Researcher: The target is a bacterial CHY-type domain-containing protein: MEKVYGFLVDNQGRCQHYHTDLDIIANRCQICNKLYSCFKCHDENELHSFEGFDFNSNKLSVMCCVCGQEFSYKIYSELTNCPSCKSAFNPRCKLHKNIYTKATN

The starting minibinder is: NKELKKAKKVFLKYRKMLGLSKYPYKAYVREYEEDGKIVKVYSFAILEGGKPFAKISLDENSELIRIVYLDKELDKLIPIKFKDV

Predicted complex (target, then binder):
């Protein structure tokens, strides 16, 4: 399973900022290519701001931290549960789509 | 922006306290929704030769969230915590 960065409180991607049972995903920053538990963890540990991939990109930019399955953000956005391990995702994480992705150009 | 101007004044005090007043900086804002409210974070990256080596982040009330700097001997980013800021 790919390494997850951040101020982690467990081994399933929960961090000091977001740690409900459903907070199990990590997002990849395009600049540093690291998976972070959340954008706050990234911005507190990096000198650049988190930058996601284009929403329609096929790049694997989201990981389920329970099982290690990776997705594009577009695929992740259509899921309520991990298709591999069936773990439920936190639907409130999708409120930060404009941070974890960027517009195409 | 009145909020950014206040944050800049506070940042400049922290930059002076850290002895970094000779270095230029770049400011940026992150805005996001949390618990039905819009939250803003004002960040100031301190530069040497165009490259950031420290960053100060303030909330919408210009209170310190975090100071991070590159420790050249450890080759990693170190948070600085001020107890009474």
């Amino acid at each position: 399973m790919e390494k997850v960065y951040g101020f982690l409180v467990d081994n399933q991607g929960r961090c000091q900022h977001y740690h409900t049972d459903l907070d199990i995903i990590a997002n990849r920053c395009q600049i540093c290519n690291k998976l972070y538990s959340c954008f706050k963890c990234h911005d507190e540990n990096e000198l650049h701001s988190f930058e996601g991939f284009d929403f329609n990109s096929n790049k694997l930019s989201v990981m389920c931290c329970v099982c290690g399955q990776e997705f594009s953000y577009k695929i992740y956005s259509e899921l309520t549960n991990c298709p591999s391990c069936k773990s439920a995702f936190n639907p409130r994480c999708k409120l930060h789509k404009n941070i974890y992705t960027k517009a195409t150009n | 922006n009145k909020e950014l101007k206040k944050a800049k004044k506070v940042f400049l005090k922290y930059r002076k306290m850290l002895g970094l007043s000779k270095y230029p900086y770049k400011a940026y804002v992150r805005e996001y929704e949390e618990d039905g409210k819009i939250v803003k974070v004002y960040s100031f990256a301190i530069l040497e030769g165009g490259k950031p080596f420290a960053k100060i982040s303030l909330d919408e009330n210009s209170e310190l969230i975090r100071i991070v700097y590159l420790d050249k001997e450890l080759d990693k980013l170190i948070p600085i915590k001020f107890k009474d800021v």

Every structure and binding outcome here comes from computation, with no experimental measurement behind it. What does the first trial, K55Y in the binder's third strand, do?

Modeller: It is predicted to impair binding. Binder K55 lies against target L47 and hydrogen-bonds to the backbone of D43 and E46. With tyrosine, no reliable complex emerges. A flexible lysine probably reaches those backbone oxygens in a way a rigid ring cannot. The starting design remains the reference, the best so far.

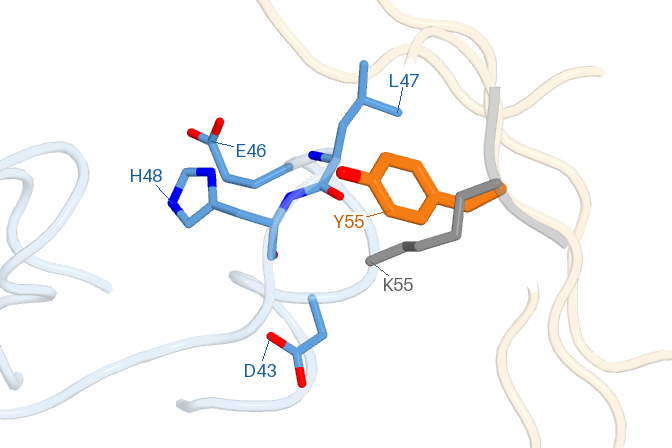
K55Y laid onto the earlier design's pose, with the old side chain gray, the new one orange, and target D43, E46, L47 and H48 blue. Only one of the repeated predictions is pictured each time, with dashes for its possible hydrogen bonds; the discussion ignores those that don't recur across predictions.

Researcher: And E34W, in the first strand?

Modeller: The predicted effect is negative, so it is dropped. Binder E34 forms a salt bridge with target K40 and both touches and hydrogen-bonds to Y18. Tryptophan adds bulk and removes the charge, which may be why the variant's placement is uncertain.

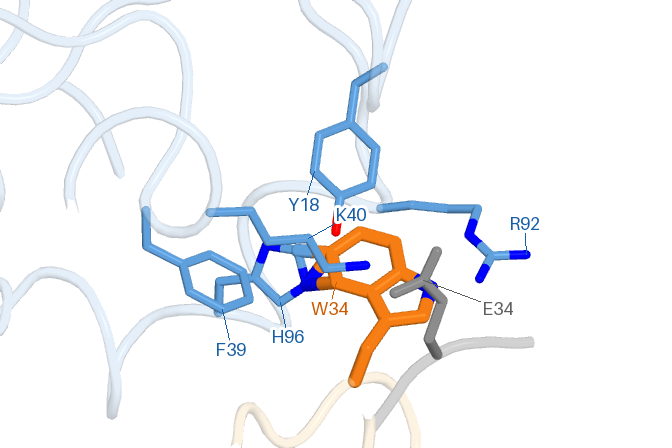
E34W with target Y18, F39, K40, R92 and H96.

Researcher: What about V68E, in the fourth strand?

Modeller: It underperforms in silico and is set aside. Binder V68 only grazes target E44 and L47, yet the glutamate variant has no dependable pose. An acid may be repelled by this already acidic stretch of the target.

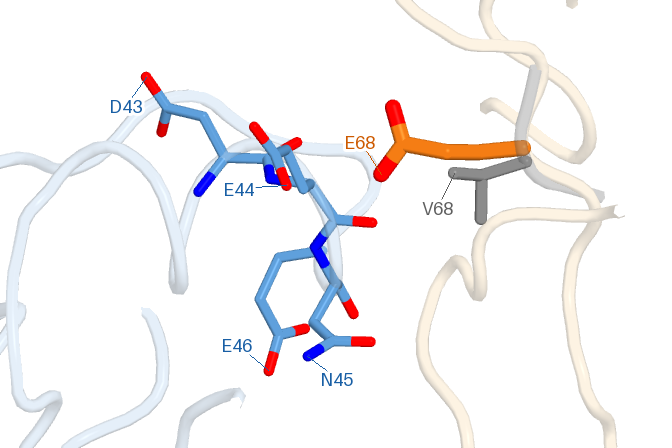
V68E on the earlier design's pose, beside target D43, E44, N45 and E46.

Researcher: Next is K2L+Y32W, in the first helix and first strand.

Modeller: The pair is predicted to improve binding and becomes the reference. Binder position 2 has no lasting target contact with either residue. At 32, tryptophan gives up tyrosine's hydrogen bond to target K40, keeps contact with F39, K40 and I99, and reaches H96. Binder V68 also settles against L47. The broader ring plausibly covers this partly hydrophobic patch better, but the mutations arrive together, so neither can claim the gain.

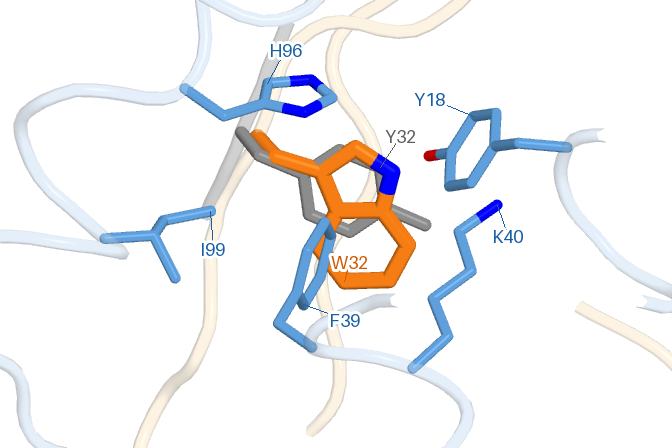
Y32W with target Y18, F39, K40, H96 and I99.

Researcher: How does E34R+A54L fare?

Modeller: It is predicted to diminish binding sharply, and the reference stands. The model cannot place this variant with confidence. Arginine puts a positive charge where binder E34 paired with target K40, so repulsion is plausible. Binder A54, in the third strand, only brushes L47, but the leucine's share cannot be separated here.

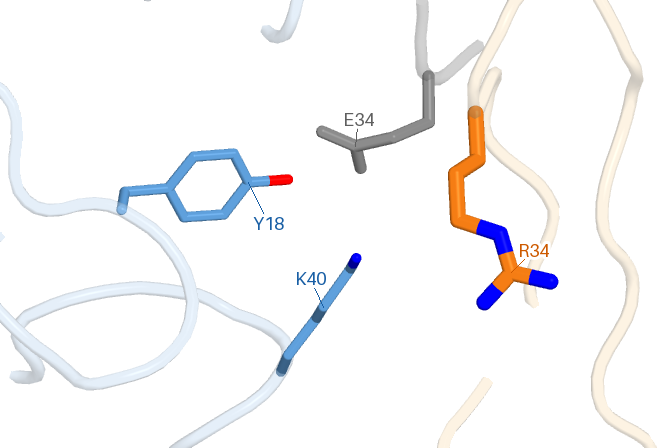
E34R with target Y18 and K40.

Researcher: What happens with L77Y, in the fifth strand?

Modeller: The predicted effect is strongly negative, so leucine stays. Binder L77 rests on target L47, a natural hydrophobic pairing. Tyrosine leaves the binding mode unresolved, perhaps because its longer, polar-tipped ring fits poorly there.

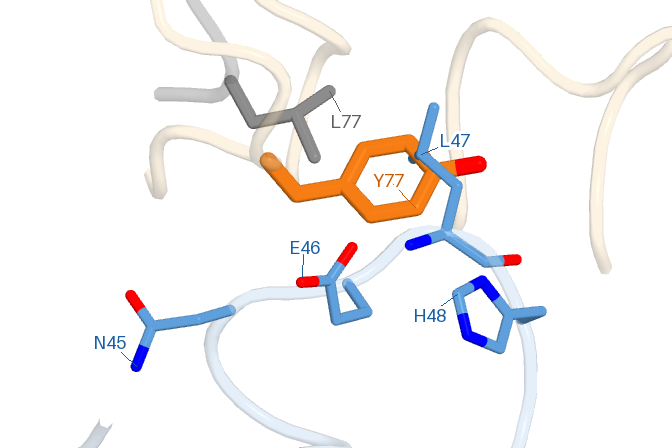
L77Y on the earlier design's pose, near target N45, E46, L47 and H48.

Researcher: And R66Y, in the fourth strand?

Modeller: It is predicted to boost binding greatly, making it the new reference. Binder R66 touched target E44 and formed a salt bridge with it. Tyrosine lies against both D43 and E44 and hydrogen-bonds to the D43 backbone. Elsewhere, binder V68 and K81 gain contact with E44, and P79 with F7. The ring seems to seat this part of the sheet more closely, outweighing the lost charge pair.

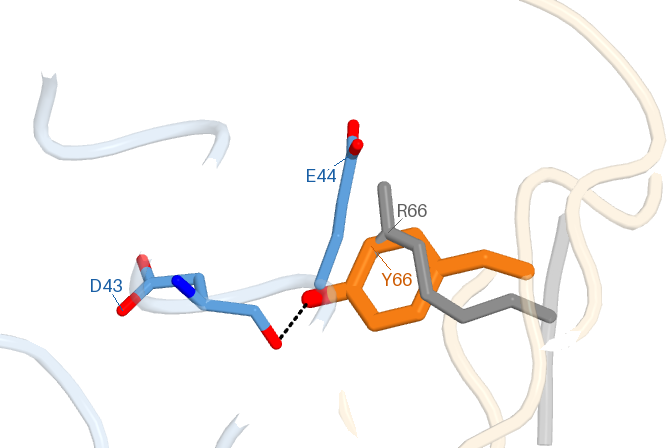
R66Y with target D43 and E44.

Researcher: What does A54S do?

Modeller: It is predicted to be harmless, but with no gain it is not kept. Serine, like alanine, scarcely meets target L47, so its hydroxyl apparently has little to offer or disturb.

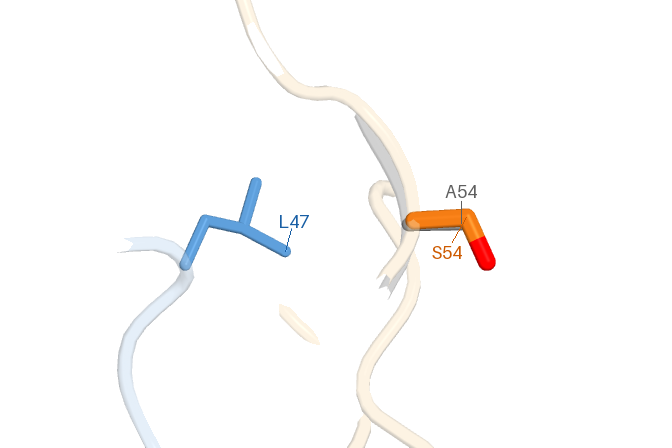
A54S with target L47.

Researcher: Then R30K, in the first strand?

Modeller: Predicted binding is essentially unchanged, and the reference keeps arginine. Binder R30 leans on target F39 and I99, forms a salt bridge with D43 and hydrogen-bonds to the F50 backbone. Lysine retains F39 and the salt bridge, loses I99, and hydrogen-bonds to S49 in place of F50. A long, positive side chain seems to be sufficient.

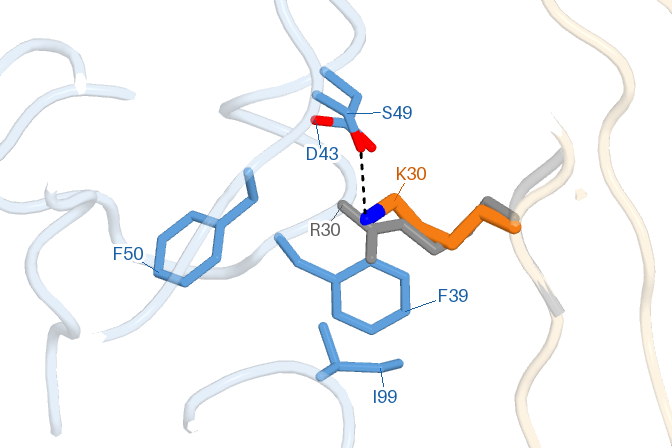
R30K with target F39, D43, S49, F50 and I99.

Researcher: What about W32Y+Y66R, restoring both starting residues?

Modeller: That underperforms badly in silico and is discarded. Binder Y32 no longer reaches target H96. R66 regains its salt bridge with E44 but loses the D43 contacts, while V68 and K81 come away from E44, and P79 from F7. This mirrors the earlier gains, though it does not divide the loss between the positions.

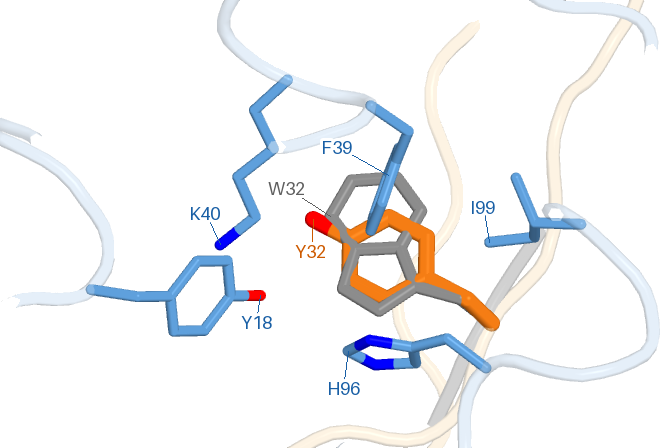
W32Y with target Y18, F39, K40, H96 and I99.

Researcher: How about F53I, in the third strand?

Modeller: The predicted effect is neutral, so the reference holds. Either hydrophobic residue only skims target L47. Binder K55 picks up a hydrogen bond to the target's H48 backbone, without a detectable benefit.

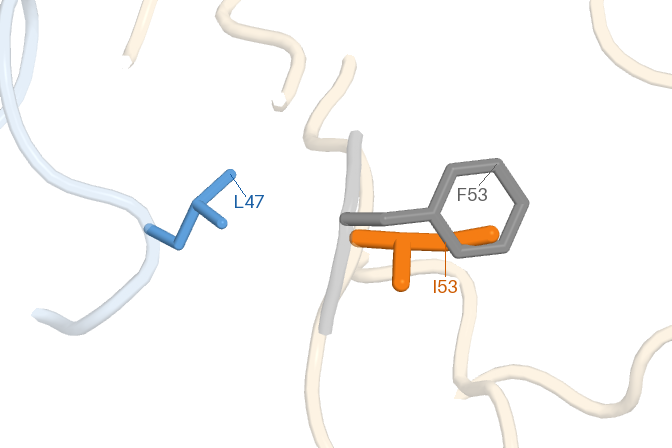
F53I with target L47.

Researcher: And A54W?

Modeller: It is predicted to be harmless too, and is not adopted. Even tryptophan hardly reaches target L47. Tolerance of both small and large residues here suggests that E34R drove the earlier E34R+A54L loss, although leucine alone is untested.

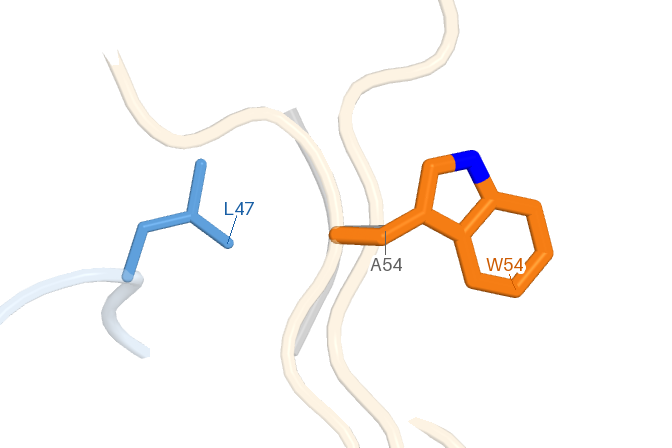
A54W with target L47.

Researcher: What comes of P79A, in the fifth strand?

Modeller: It is predicted to be harmful, so proline stays. Binder P79 touches target F7 and N45, whereas alanine keeps only N45. Binder Y66 also loses its hydrogen bond to the D43 backbone, and V68 its contact with E44. Proline's ring probably provides both a surface for F7 and a rigidity that positions nearby residues.

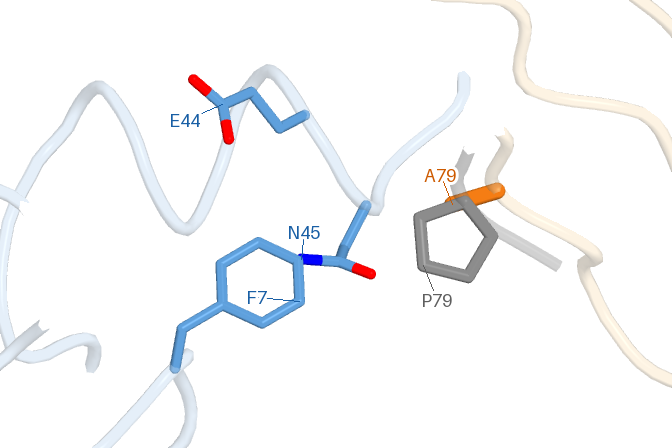
P79A with target F7, E44 and N45.

Researcher: Next, R30F+E34V?

Modeller: Together they are predicted to impair binding severely and are rejected. The variant has no trustworthy docked arrangement. Hydrophobic residues cannot replace the salt bridges from binder R30 to target D43 and from binder E34 to target K40. That is a likely cause, though either mutation could dominate.

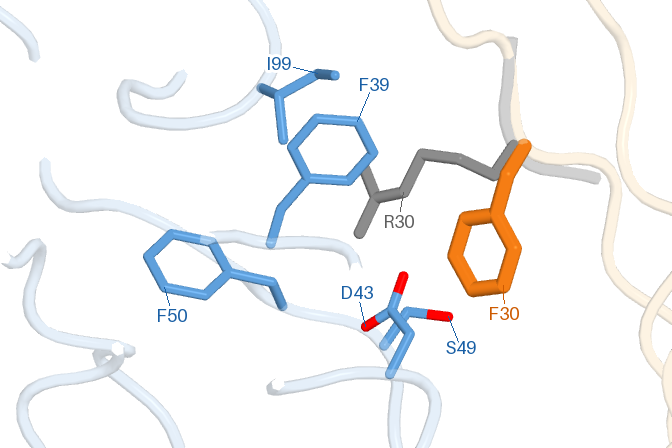
R30F on the earlier design's pose, among target F39, D43, S49, F50 and I99.

Researcher: What does W32Q+L77N do?

Modeller: The predicted effect is heavily negative, leaving the reference in place. Glutamine at binder 32 keeps target F39 but loses K40, H96 and I99, and binder E34 no longer rests against Y18. Asparagine at 77 still touches L47 but trades contact with E46 for a hydrogen bond to the N45 backbone. Binder K55 gains one to the H48 backbone. These bonds apparently cannot repay the lost nonpolar surface, though each mutation's share is unknown.

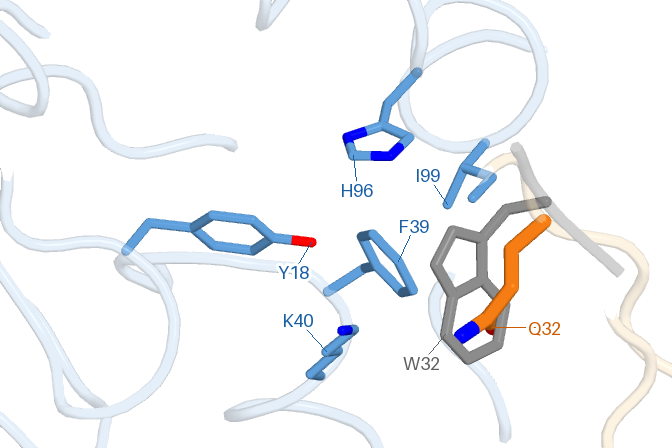
W32Q with target Y18, F39, K40, H96 and I99.

Researcher: And V85A, at the binder's C-terminus?

Modeller: Predicted binding stays about level, and valine is retained. The backbone of binder V85 hydrogen-bonds to target K40, while alanine makes no persistent contact. A bond from a potentially mobile chain end may be worth little.

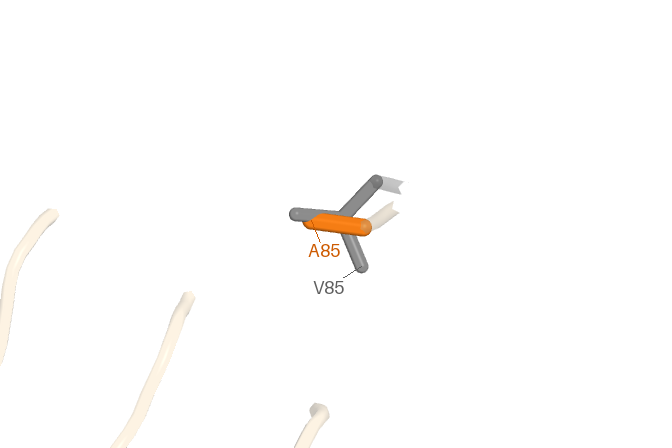
V85A, with no target residue close enough to be drawn.

Researcher: How does R30Q+D35S turn out?

Modeller: It is predicted to diminish binding substantially and is not carried forward. Glutamine at binder 30 hydrogen-bonds to target D43 but loses the salt bridge and the contacts with F39, I99 and F50. In the loop after the first strand, serine gives up binder D35's salt bridge with target R92. Binder Y28 gains contact with S49, while Y66 loses its bond to the D43 backbone. Removing the charge pairs plausibly explains the drop, but neither mutation is isolated.

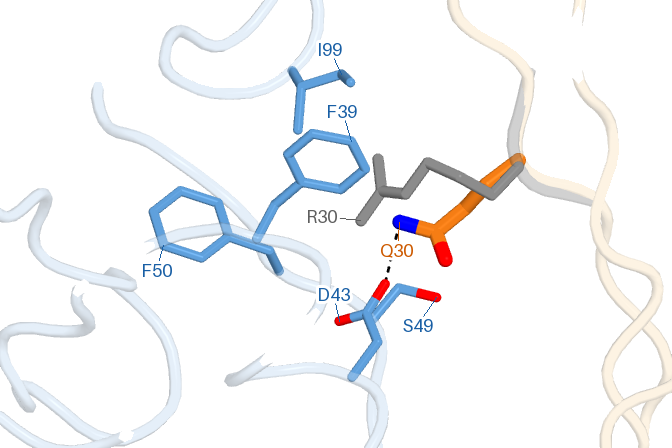
R30Q with target F39, D43, S49, F50 and I99.

Researcher: What about V68Y+K81S?

Modeller: It underperforms by a wide margin in silico, so the reference is unchanged. Binder V68 sits against target E44 and L47, and K81, in the fifth strand, touches F7 and forms a salt bridge with E44. The variant's pose is too uncertain to read. Tyrosine may crowd the valine's space, serine cannot supply lysine's reach or charge, and either could be responsible.

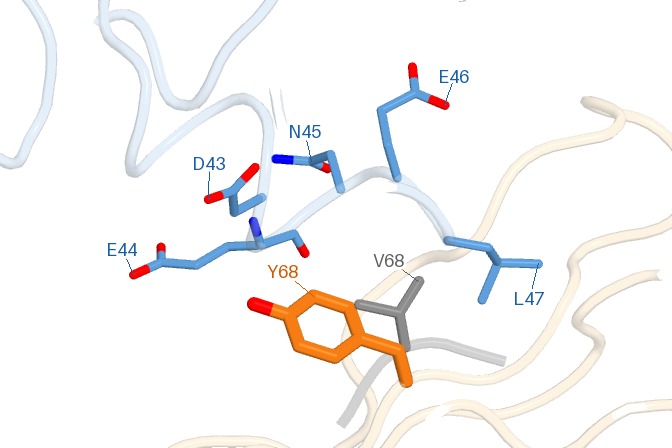
V68Y on the earlier design's pose, beside target D43, E44, N45, E46 and L47.

Researcher: Which design is best overall?

Modeller: The one carrying K2L+Y32W+R66Y, which has a confidently modelled interface and is predicted to bind far better than the start. Its sequence is: NLELKKAKKVFLKYRKMLGLSKYPYKAYVREWEEDGKIVKVYSFAILEGGKPFAKISLDENSELIYIVYLDKELDKLIPIKFKDV

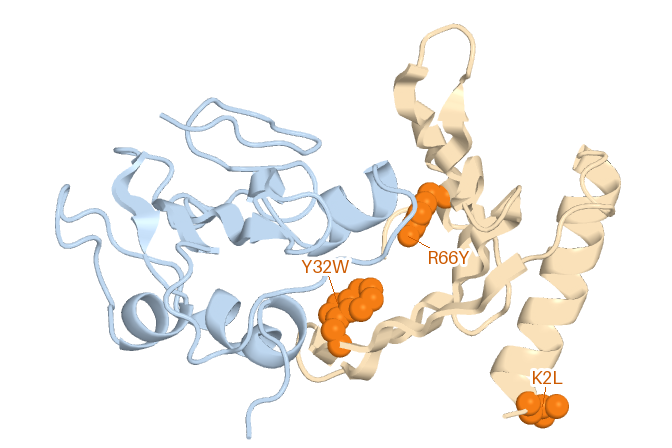
The whole final complex, with the target pale blue, the binder pale orange and the side chains that differ from the start as orange spheres.

Researcher: So what does this target want from a binder?

Modeller: The predictions favor a sheet that combines close packing with well-placed charges. On the binder's first strand, they favor tryptophan at 32 over target F39, K40, H96 and I99, though the evidence comes from paired mutations. Around it belong arginine or lysine at 30 for target D43, glutamate at 34 for Y18 and K40, and, less certainly, aspartate at 35 for R92.

Along the target's D43 to L47 stretch, the clearest predicted gain comes from tyrosine at binder 66. The predictions also favor lysine at 55 for the target backbone, compact hydrophobic residues at 68 and 77 against L47, proline at 79 against F7 and, tentatively, lysine at 81 for E44. Binder positions 53, 54 and 85 tolerate the single changes tried but gain nothing from them.

The changes to avoid, by these predictions, are an acid at 68, tyrosine at 55 or 77, alanine at 79, stripping the charges from 30 or 34, and trading nonpolar contact at 32 and 77 for smaller polar side chains.